Biochemist: The target is a YCII-related domain-containing protein from Croceicoccus. The binder is an antibody Fv, with residues numbered sequentially along each chain.
Target sequence: MFILDITYTAPTERMDELLPDHVAWLEKGRDAGRFVAWGRKVPRTGGMVFAVGVRVEIEAEAQRDPFVANGAASVTVIEFDAKFAAEGLEALRR
Starting design, VH and VL: VH: QVQLVESGGGVVQPGRSLRLSCAASGFTFSSSYMHWVRQAPGKGLEWVAVMRGITGDTDYVDSVKGRFTISRDNSKNTLYLQMNRLRAEDTAVYYCARDPEKLVEIDGFYYYLGMDVWGQGTTVTVSS VL: DIQMTQSPSSLSASVGDRVTITCRASQGILKSLGWYQQKPGKAPKRLIYAASILQSGVPSRFSGSGSGTEFTLTISSVQPEDFVTYYCLQLFSTLRTFGGGTKVEIK

The two are predicted to dock like this:
Amino acid sequence: MFILDITYTAPTERMDELLPDHVAWLEKGRDAGRFVAWGRKVPRTGGMVFAVGVRVEIEAEAQRDPFVANGAASVTVIEFDAKFAAEGLEALRR
Amino acid sequence: QVQLVESGGGVVQPGRSLRLSCAASGFTFSSSYMHWVRQAPGKGLEWVAVMRGITGDTDYVDSVKGRFTISRDNSKNTLYLQMNRLRAEDTAVYYCARDPEKLVEIDGFYYYLGMDVWGQGTTVTVSS
Amino acid sequence: DIQMTQSPSSLSASVGDRVTITCRASQGILKSLGWYQQKPGKAPKRLIYAASILQSGVPSRFSGSGSGTEFTLTISSVQPEDFVTYYCLQLFSTLRTFGGGTKVEIK
Repeated sequence: MFILDITYTAPTERMDELLPDHVAWLEKGRDAGRFVAWGRKVPRTGGMVFAVGVRVEIEAEAQRDPFVANGAASVTVIEFDAKFAAEGLEALRR
Repeated sequence: QVQLVESGGGVVQPGRSLRLSCAASGFTFSSSYMHWVRQAPGKGLEWVAVMRGITGDTDYVDSVKGRFTISRDNSKNTLYLQMNRLRAEDTAVYYCARDPEKLVEIDGFYYYLGMDVWGQGTTVTVSS
Repeated sequence: DIQMTQSPSSLSASVGDRVTITCRASQGILKSLGWYQQKPGKAPKRLIYAASILQSGVPSRFSGSGSGTEFTLTISSVQPEDFVTYYCLQLFSTLRTFGGGTKVEIK
């Protein structure tokens, strides 16, 4: 399991301009079975994407995020080895 | 004024190829999401393909995968659909459509508006 | 693929009737659904997006509702120009899927 830890580096207005492209990237990843969950940080300073796959491919995919590719955010790829997941959250252990 | 005009339809034999064109005007073509949608005679709408603006990513309905290729020429504001190894079931009116790449937020979730501008279509007939 | 089951495939109505059309999705799609109208020989026109938001310029007799797997389009008092075909479209998957369509015919 990987977490794409996304941090905004541009003003809110710029993030909103790119948001439709960012959402399309997320949905493509979900449809491919690569992204299993995502959300926005509170307060709105970035987001997180939960991904399955191999590190090299996930790192390459993280750079294709329109936020990252357009210089509006940075991303850190964190590998997460889930030791427990509640019933119904088994995807976290992938 | 946003406008889409399809062309390149015709009558062809099974196994042959056609290339459809969609000339676009009145909006920023290179960053827009563009779709092909078809409608067989007397039948419903079927989504065929998309080309995403910035990334250039494409997706296709399974029945055309490997046979159809969506592409664009941003210098000509033109979308294409290359259709190879045509079959009788590909007979349809083919529409191009713009997706404006806009979202609405409802209860913390984002939703696309969908295709807002359509051409008038071009007819492809595949028969022996 | 997300399958969209639209019902009925056709219906008959008189001017002034309330008309209800249903789409069911094969999986949860939240509110990722649009409604389209198509007149014979014409390209489709968007009526409703995000399940319930009326497109600007569309008459208020049209309304949409639903979330998850079940969605409805309602015409509160059908008018002569409304006797055409309607489609739902799911926008949850990057592989878009239309419903089979509903033809509204004059009784």
How does this design sit on the target?

Structural biologist: Both chains contribute, mostly against target helices. In VH, the Tyr33 side chain hydrogen-bonds to target Asp21, and Asp59 forms a salt bridge with target Lys28. Leu103 sits against target Leu19, Pro20 and Val23. Tyr110 contacts target Leu19 and Arg40 and hydrogen-bonds to Arg40. The Tyr112 side chain touches target Val23 and hydrogen-bonds to the backbone of Pro20 and Ala24. Two VH residues lie close to like charges: Arg52 near target Lys28, and Glu101 near target Asp21. In VL, Phe92 covers target Arg30, and Thr94 rests on target Glu27 and Lys28. The backbones of these two VL residues also hydrogen-bond, to target Arg30 and Asp31 respectively.

Biochemist: How firm is all this?

Structural biologist: The structures and the outcomes are both computed; no experiment has checked any of them.

Biochemist: Start in CDR-H2 with VH Arg52→Glu, which swaps a positive side chain for a negative one. What happens?

Structural biologist: The mutation is predicted to be harmless, with no clear gain or loss. Arg52 sat near the like charge of target Lys28, whereas Glu52 forms a salt bridge with it. VH Asp57 gains a salt bridge to the same lysine, but VH Asp59 loses its own, and VL Thr94 loses contact with target Glu27. Probably the new attraction mostly replaces an old one. The starting design remains the best design so far.

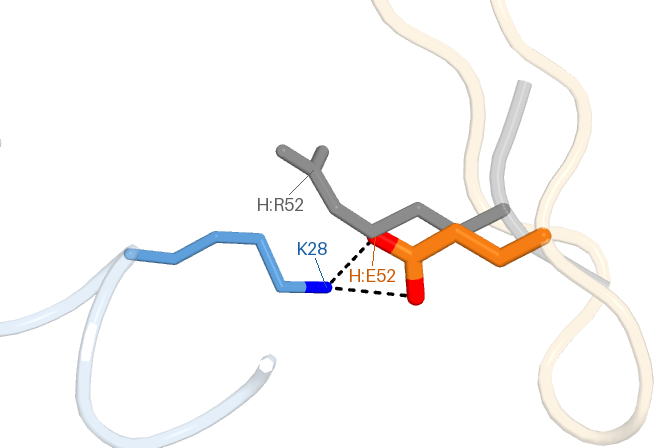
VH Arg52→Glu near target Lys28, with the old side chain in gray, the new one in orange and the target residue in blue. Here and below, any dashes link polar atoms that lie close in one sampled model; the text goes by what most predictions agree on, which may be fewer bonds.

Biochemist: In CDR-H3, take VH Tyr110→Trp, one aromatic for a larger one.

Structural biologist: Predicted affinity is essentially unchanged. Tyr110 touches target Leu19 and Arg40 and hydrogen-bonds to Arg40. Trp110 keeps both contacts and adds target Val23, but the hydrogen bond is gone. The extra contact plausibly offsets the lost polar one. The mutation is not carried forward.

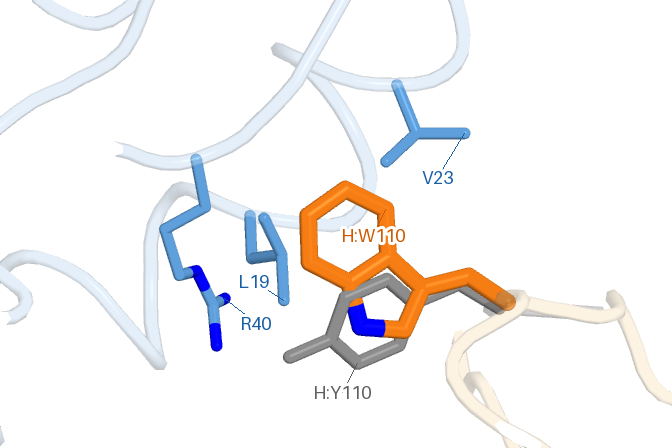
VH Tyr110→Trp, shown with target Leu19, Val23 and Arg40.

Biochemist: Back to CDR-H2, where VH Asp57→Tyr trades a small acid for a bulky aromatic.

Structural biologist: This design is a far poorer predicted binder. In the starting design, Asp57 has only slight contact with target Lys28. With Tyr57, the model can't place the residue reliably at the interface, so there are no new contacts to interpret. Losing a negative charge near a lysine, and adding bulk, may both count against it.

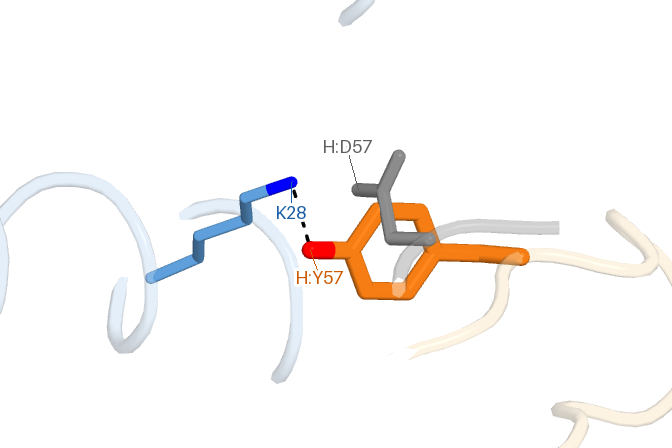
VH Asp57→Tyr, shown with target Lys28.

Biochemist: Now a VL position, in CDR-L3: Leu95→Arg, a greasy side chain replaced by a charged one.

Structural biologist: It is predicted to bind more weakly. Leu95 has no steady contact with the target, and Arg95 isn't placed with confidence either. The contacts therefore don't explain the loss. The starting design still stands.

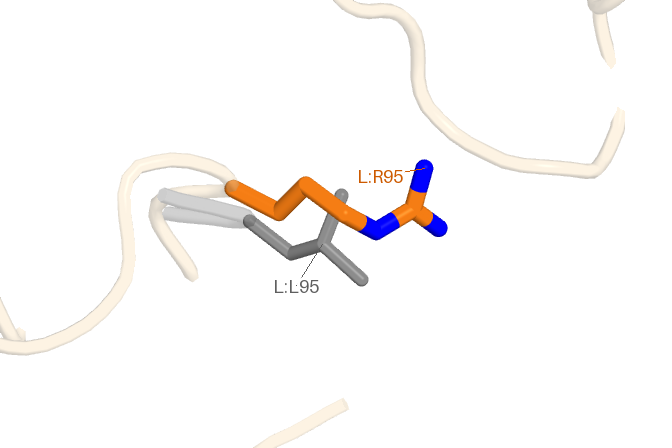
VL Leu95→Arg, where no target residue is close enough to be drawn.

Biochemist: What about VH Leu103→Phe in CDR-H3, which keeps the position hydrophobic but makes it larger?

Structural biologist: The predicted loss is large. Leu103 nestles against target Leu19, Pro20 and Val23, and the model offers no dependable placement for Phe103. Since both side chains are hydrophobic, the likelier problem is the size or shape of the ring.

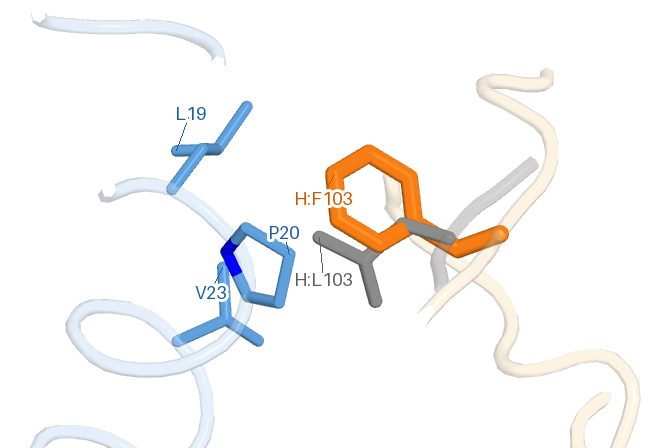
VH Leu103→Phe, shown with target Leu19, Pro20 and Val23.

Biochemist: In CDR-L3, VL Thr94→Val removes a hydroxyl but barely changes the size.

Structural biologist: The change is predicted to be harmless, neither better nor worse. Val94 keeps everything recorded for Thr94: contact with target Glu27 and Lys28, and a backbone hydrogen bond to target Asp31. The similar size probably explains why so little changes. Without a gain, it isn't adopted.

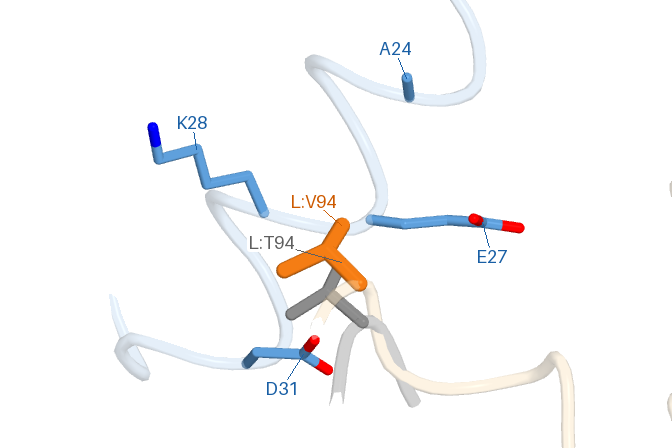
VL Thr94→Val, shown with target Ala24, Glu27, Lys28 and Asp31.

Biochemist: And VH Tyr33→Leu, in CDR-H1?

Structural biologist: It is predicted to be harmful. Tyr33 hydrogen-bonds to target Asp21 through its side chain. Leucine has no polar group there to do the same, which is a reasonable explanation. Leu33 itself has no trustworthy modelled position, so nothing can be said about replacement contacts.

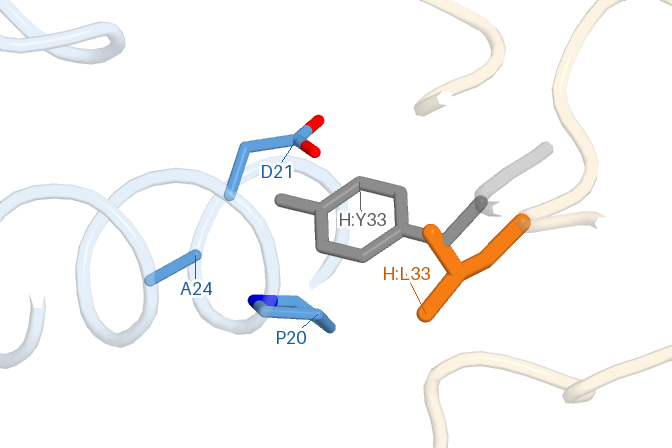
VH Tyr33→Leu, shown with target Pro20, Asp21 and Ala24.

Biochemist: Return to VL position 94, this time with Thr94→Leu, a longer hydrophobic side chain.

Structural biologist: Predicted affinity is lower. Thr94 touches target Glu27 and Lys28 and hydrogen-bonds through its backbone to target Asp31. Leu94 can't be positioned with confidence. Because valine was tolerated here, the extra length of leucine is a likelier culprit than the missing hydroxyl.

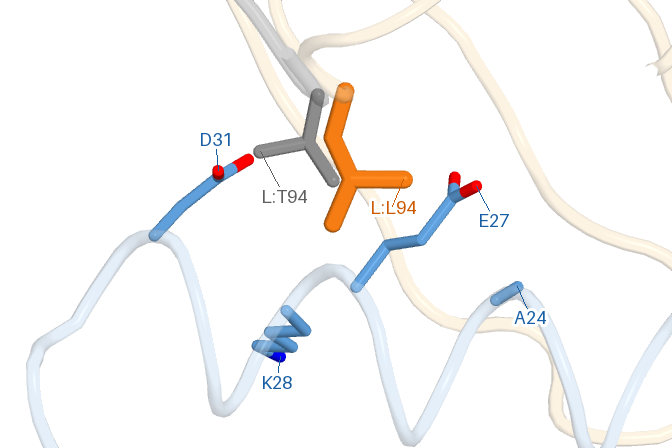
VL Thr94→Leu, shown with target Ala24, Glu27, Lys28 and Asp31.

Biochemist: Next is VL Phe92→Ile, also in CDR-L3, an aromatic swapped for a branched aliphatic.

Structural biologist: It is predicted to bind much more weakly. Phe92 lies against target Arg30 and also hydrogen-bonds to it through its backbone. The model gives no reliable position for Ile92. One plausible reason is the loss of an aromatic ring beside a positively charged arginine.

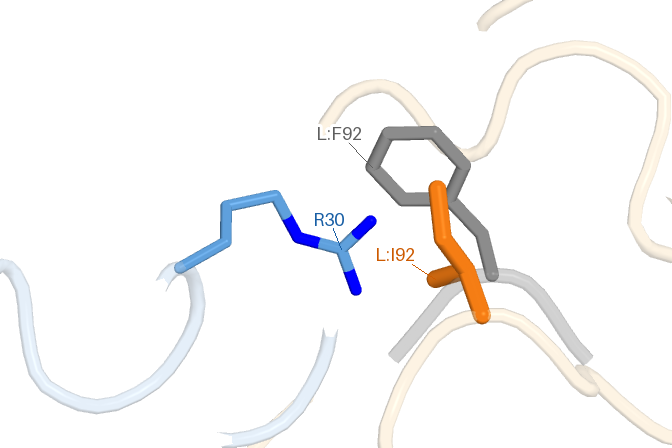
VL Phe92→Ile, shown with target Arg30.

Biochemist: Between those two positions, VL Ser93→Arg puts a long positive side chain near target Asp31.

Structural biologist: Even so, this is a poorer predicted binder. Ser93 has only marginal contact with target Arg30 and Asp31, while Arg93 gains a salt bridge with Asp31. Its neighbour VL Thr94, however, loses its contacts with target Glu27 and Lys28 and its backbone hydrogen bond to Asp31. The new charge pair seems not to repay what the larger residue displaces.

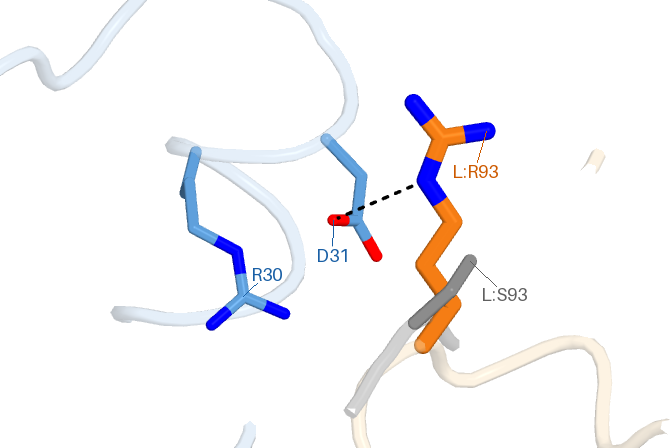
VL Ser93→Arg, shown with target Arg30 and Asp31.

Biochemist: VH position 52 again, now Arg52→Tyr, a charged side chain replaced by an aromatic one.

Structural biologist: This one is predicted to bind more tightly, and it becomes the best design so far. Arg52 sat near the like charge of target Lys28; Tyr52 instead rests on target Ala24. Removing that repulsion while gaining a contact is a plausible reason. Tyr52 is carried into the designs that follow.

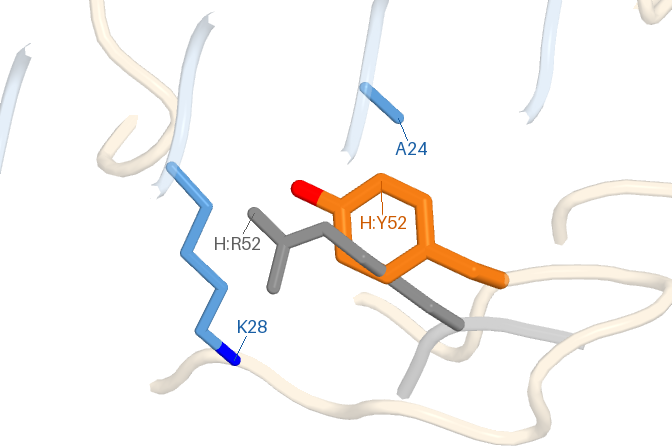
VH Arg52→Tyr, shown with target Ala24 and Lys28.

Biochemist: With Tyr52 in place, what does VH Asp59→Tyr do, also in CDR-H2?

Structural biologist: It makes a poorer predicted binder. Asp59 has a salt bridge with target Lys28. Tyr59 still touches that lysine but can't form a salt bridge. Two neighbouring contacts go as well: VH Tyr33 against target Pro20, and the backbone hydrogen bond from VH Thr58 to Lys28. Losing the negative charge is the simplest explanation.

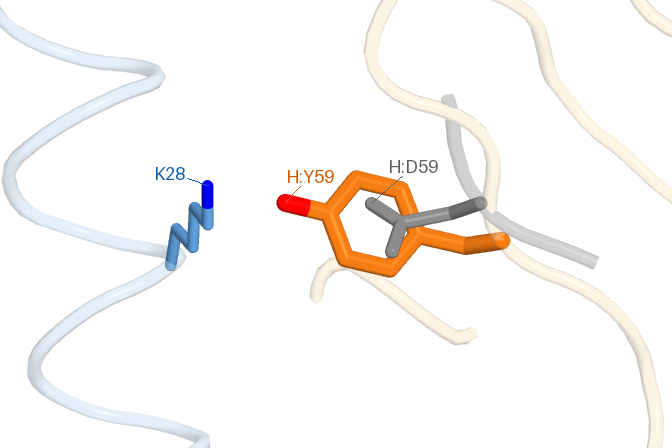
VH Asp59→Tyr, shown with target Lys28.

Biochemist: Could the new residue itself change? Consider VH Tyr52→His, a smaller, more polar ring.

Structural biologist: That is predicted to be harmful. Tyr52 makes good contact with target Ala24, and His52 only grazes it. The VH Thr58 backbone hydrogen bond to target Lys28 also disappears, as do VL Thr94's contact with target Glu27 and its hydrogen bond to target Asp31. The smaller ring may simply cover Ala24 less well. Tyr52 stays.

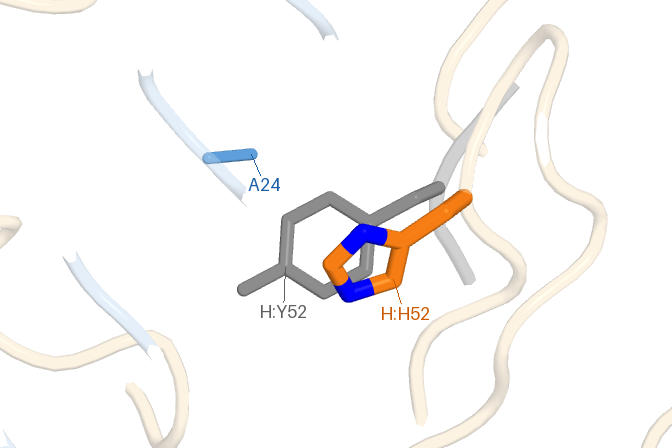
VH Tyr52→His, shown with target Ala24.

Biochemist: VH Asp57 comes up again, now as Asp57→Ser, small and polar but uncharged.

Structural biologist: Predicted affinity drops. In the best design so far, Asp57 forms a salt bridge with target Lys28, while Ser57 has little contact with it. The nearby VH Thr58 backbone hydrogen bond to Lys28 is lost too. The missing negative charge fits this result.

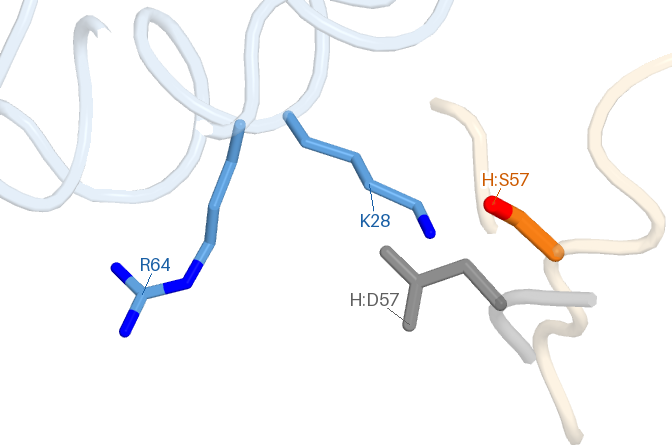
VH Asp57→Ser, shown with target Lys28 and Arg64.

Biochemist: And VL Phe92→Leu, a different aliphatic from the isoleucine tried earlier?

Structural biologist: It is predicted to bind more weakly. Yet Leu92 retains both the contact with target Arg30 and the backbone hydrogen bond to it. The only recorded loss is remote, VH Tyr33 against target Pro20. As with isoleucine, the missing aromatic ring could matter, but the contact changes alone don't settle it.

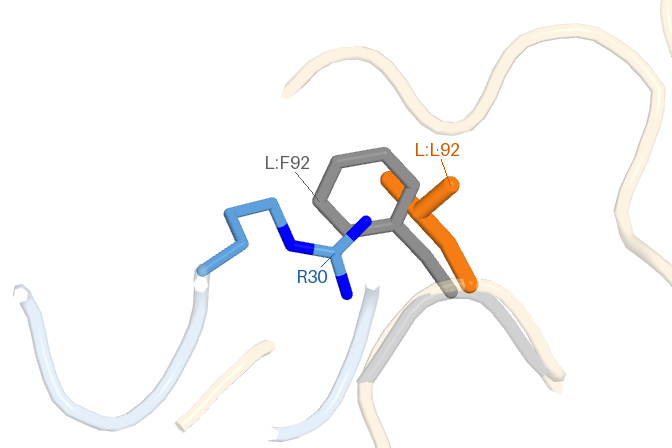
VL Phe92→Leu, shown with target Arg30.

Biochemist: Then VH Asp57→Gly, which removes the side chain altogether.

Structural biologist: The predicted effect is strongly harmful. The Asp57 salt bridge with target Lys28 vanishes, and Gly57 has no steady contact with the target. VH Thr58 loses its backbone hydrogen bond to Lys28, while VH Thr55 gains one to target Asp21. That gain evidently doesn't compensate in the model, and the absent acid is again the likely reason.

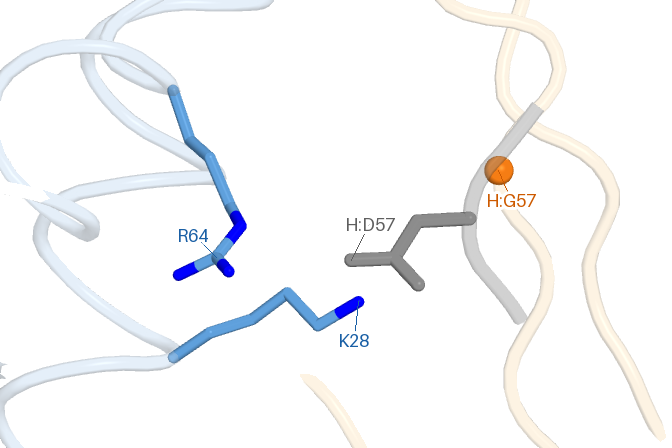
VH Asp57→Gly, shown with target Lys28 and Arg64.

Biochemist: Still in CDR-H2, VH Ile54→Thr exchanges a hydrophobic side chain for a polar one.

Structural biologist: This is a better predicted binder and the new best design so far. Ile54 lay against target Asp21, whereas Thr54 hydrogen-bonds to it. A polar side chain plausibly suits an aspartate better than a hydrophobic one. The contact of VH Tyr33 with target Pro20 is lost, but the prediction still improves. Thr54 is kept alongside Tyr52.

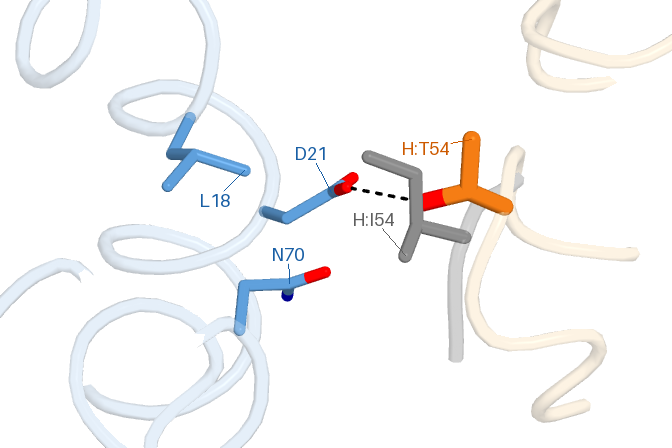
VH Ile54→Thr, shown with target Leu18, Asp21 and Asn70.

Biochemist: On that background, what does VH Glu101→Ala do in CDR-H3?

Structural biologist: It is predicted to be helpful, and it too is retained. Glu101 sat close to the like charge of target Asp21. Ala101 has only a light touch on target Pro20, so new contact is an unlikely source of the gain. Relief from repulsion between two acids is the more plausible one.

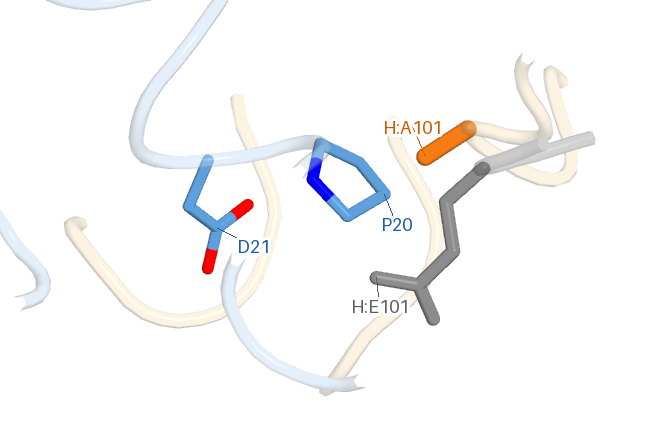
VH Glu101→Ala, shown with target Pro20 and Asp21.

Biochemist: So which design finishes as the overall best?

Structural biologist: The last one, carrying VH Arg52→Tyr/Ile54→Thr/Glu101→Ala. Its predicted affinity is far higher than that of the starting design, and its interface is modelled with confidence.
Final design, VH and VL: VH: QVQLVESGGGVVQPGRSLRLSCAASGFTFSSSYMHWVRQAPGKGLEWVAVMYGTTGDTDYVDSVKGRFTISRDNSKNTLYLQMNRLRAEDTAVYYCARDPAKLVEIDGFYYYLGMDVWGQGTTVTVSS VL: DIQMTQSPSSLSASVGDRVTITCRASQGILKSLGWYQQKPGKAPKRLIYAASILQSGVPSRFSGSGSGTEFTLTISSVQPEDFVTYYCLQLFSTLRTFGGGTKVEIK

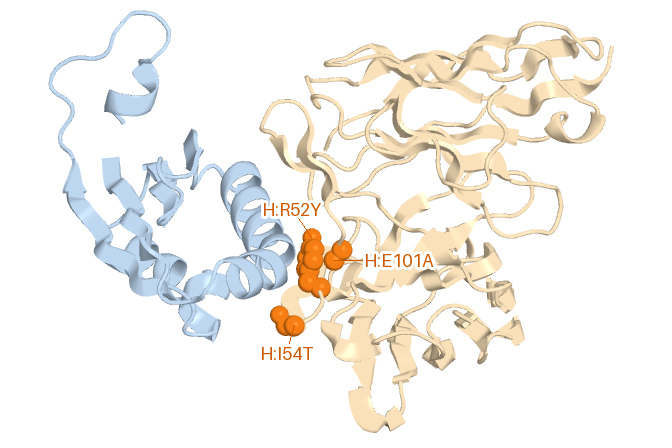
The whole final complex, with the target in pale blue, the binder in pale orange and the side chains that differ from the start as orange spheres.

Biochemist: What, then, does this target want from a binder?

Structural biologist: Around target Lys28, the predictions favor acids. VH Asp57 and Asp59 both form salt bridges with it in the final design. Tyrosine, serine and glycine all do worse at 57, as does tyrosine at 59. At VH 52, tyrosine against target Ala24 is favored; histidine is poorer, and glutamate was no better than the original arginine.

Biochemist: And around target Asp21?

Structural biologist: Polar, uncharged partners look best. VH Tyr33 and Thr54 both hydrogen-bond to it, and replacing Tyr33 with leucine is unfavorable. A nearby acid is best avoided, since alanine is preferred to glutamate at VH 101.

Biochemist: What about the hydrophobic contacts?

Structural biologist: VH 103 favors leucine against target Leu19 and Pro20, with phenylalanine much worse. VH 110 accepts tyrosine or tryptophan beside target Leu19 and Arg40. VH Tyr112 also contributes contacts and hydrogen bonds, but no substitution tests it.

Biochemist: And VL?

Structural biologist: Keep phenylalanine at 92 beside target Arg30, as both aliphatic replacements are disfavored. At 94, threonine or valine suits the space near target Glu27 and Lys28, but leucine does not. Avoid arginine at 93, where it disturbs Thr94 despite pairing with target Asp31. Avoid it at 95 too, though the reason there remains unclear.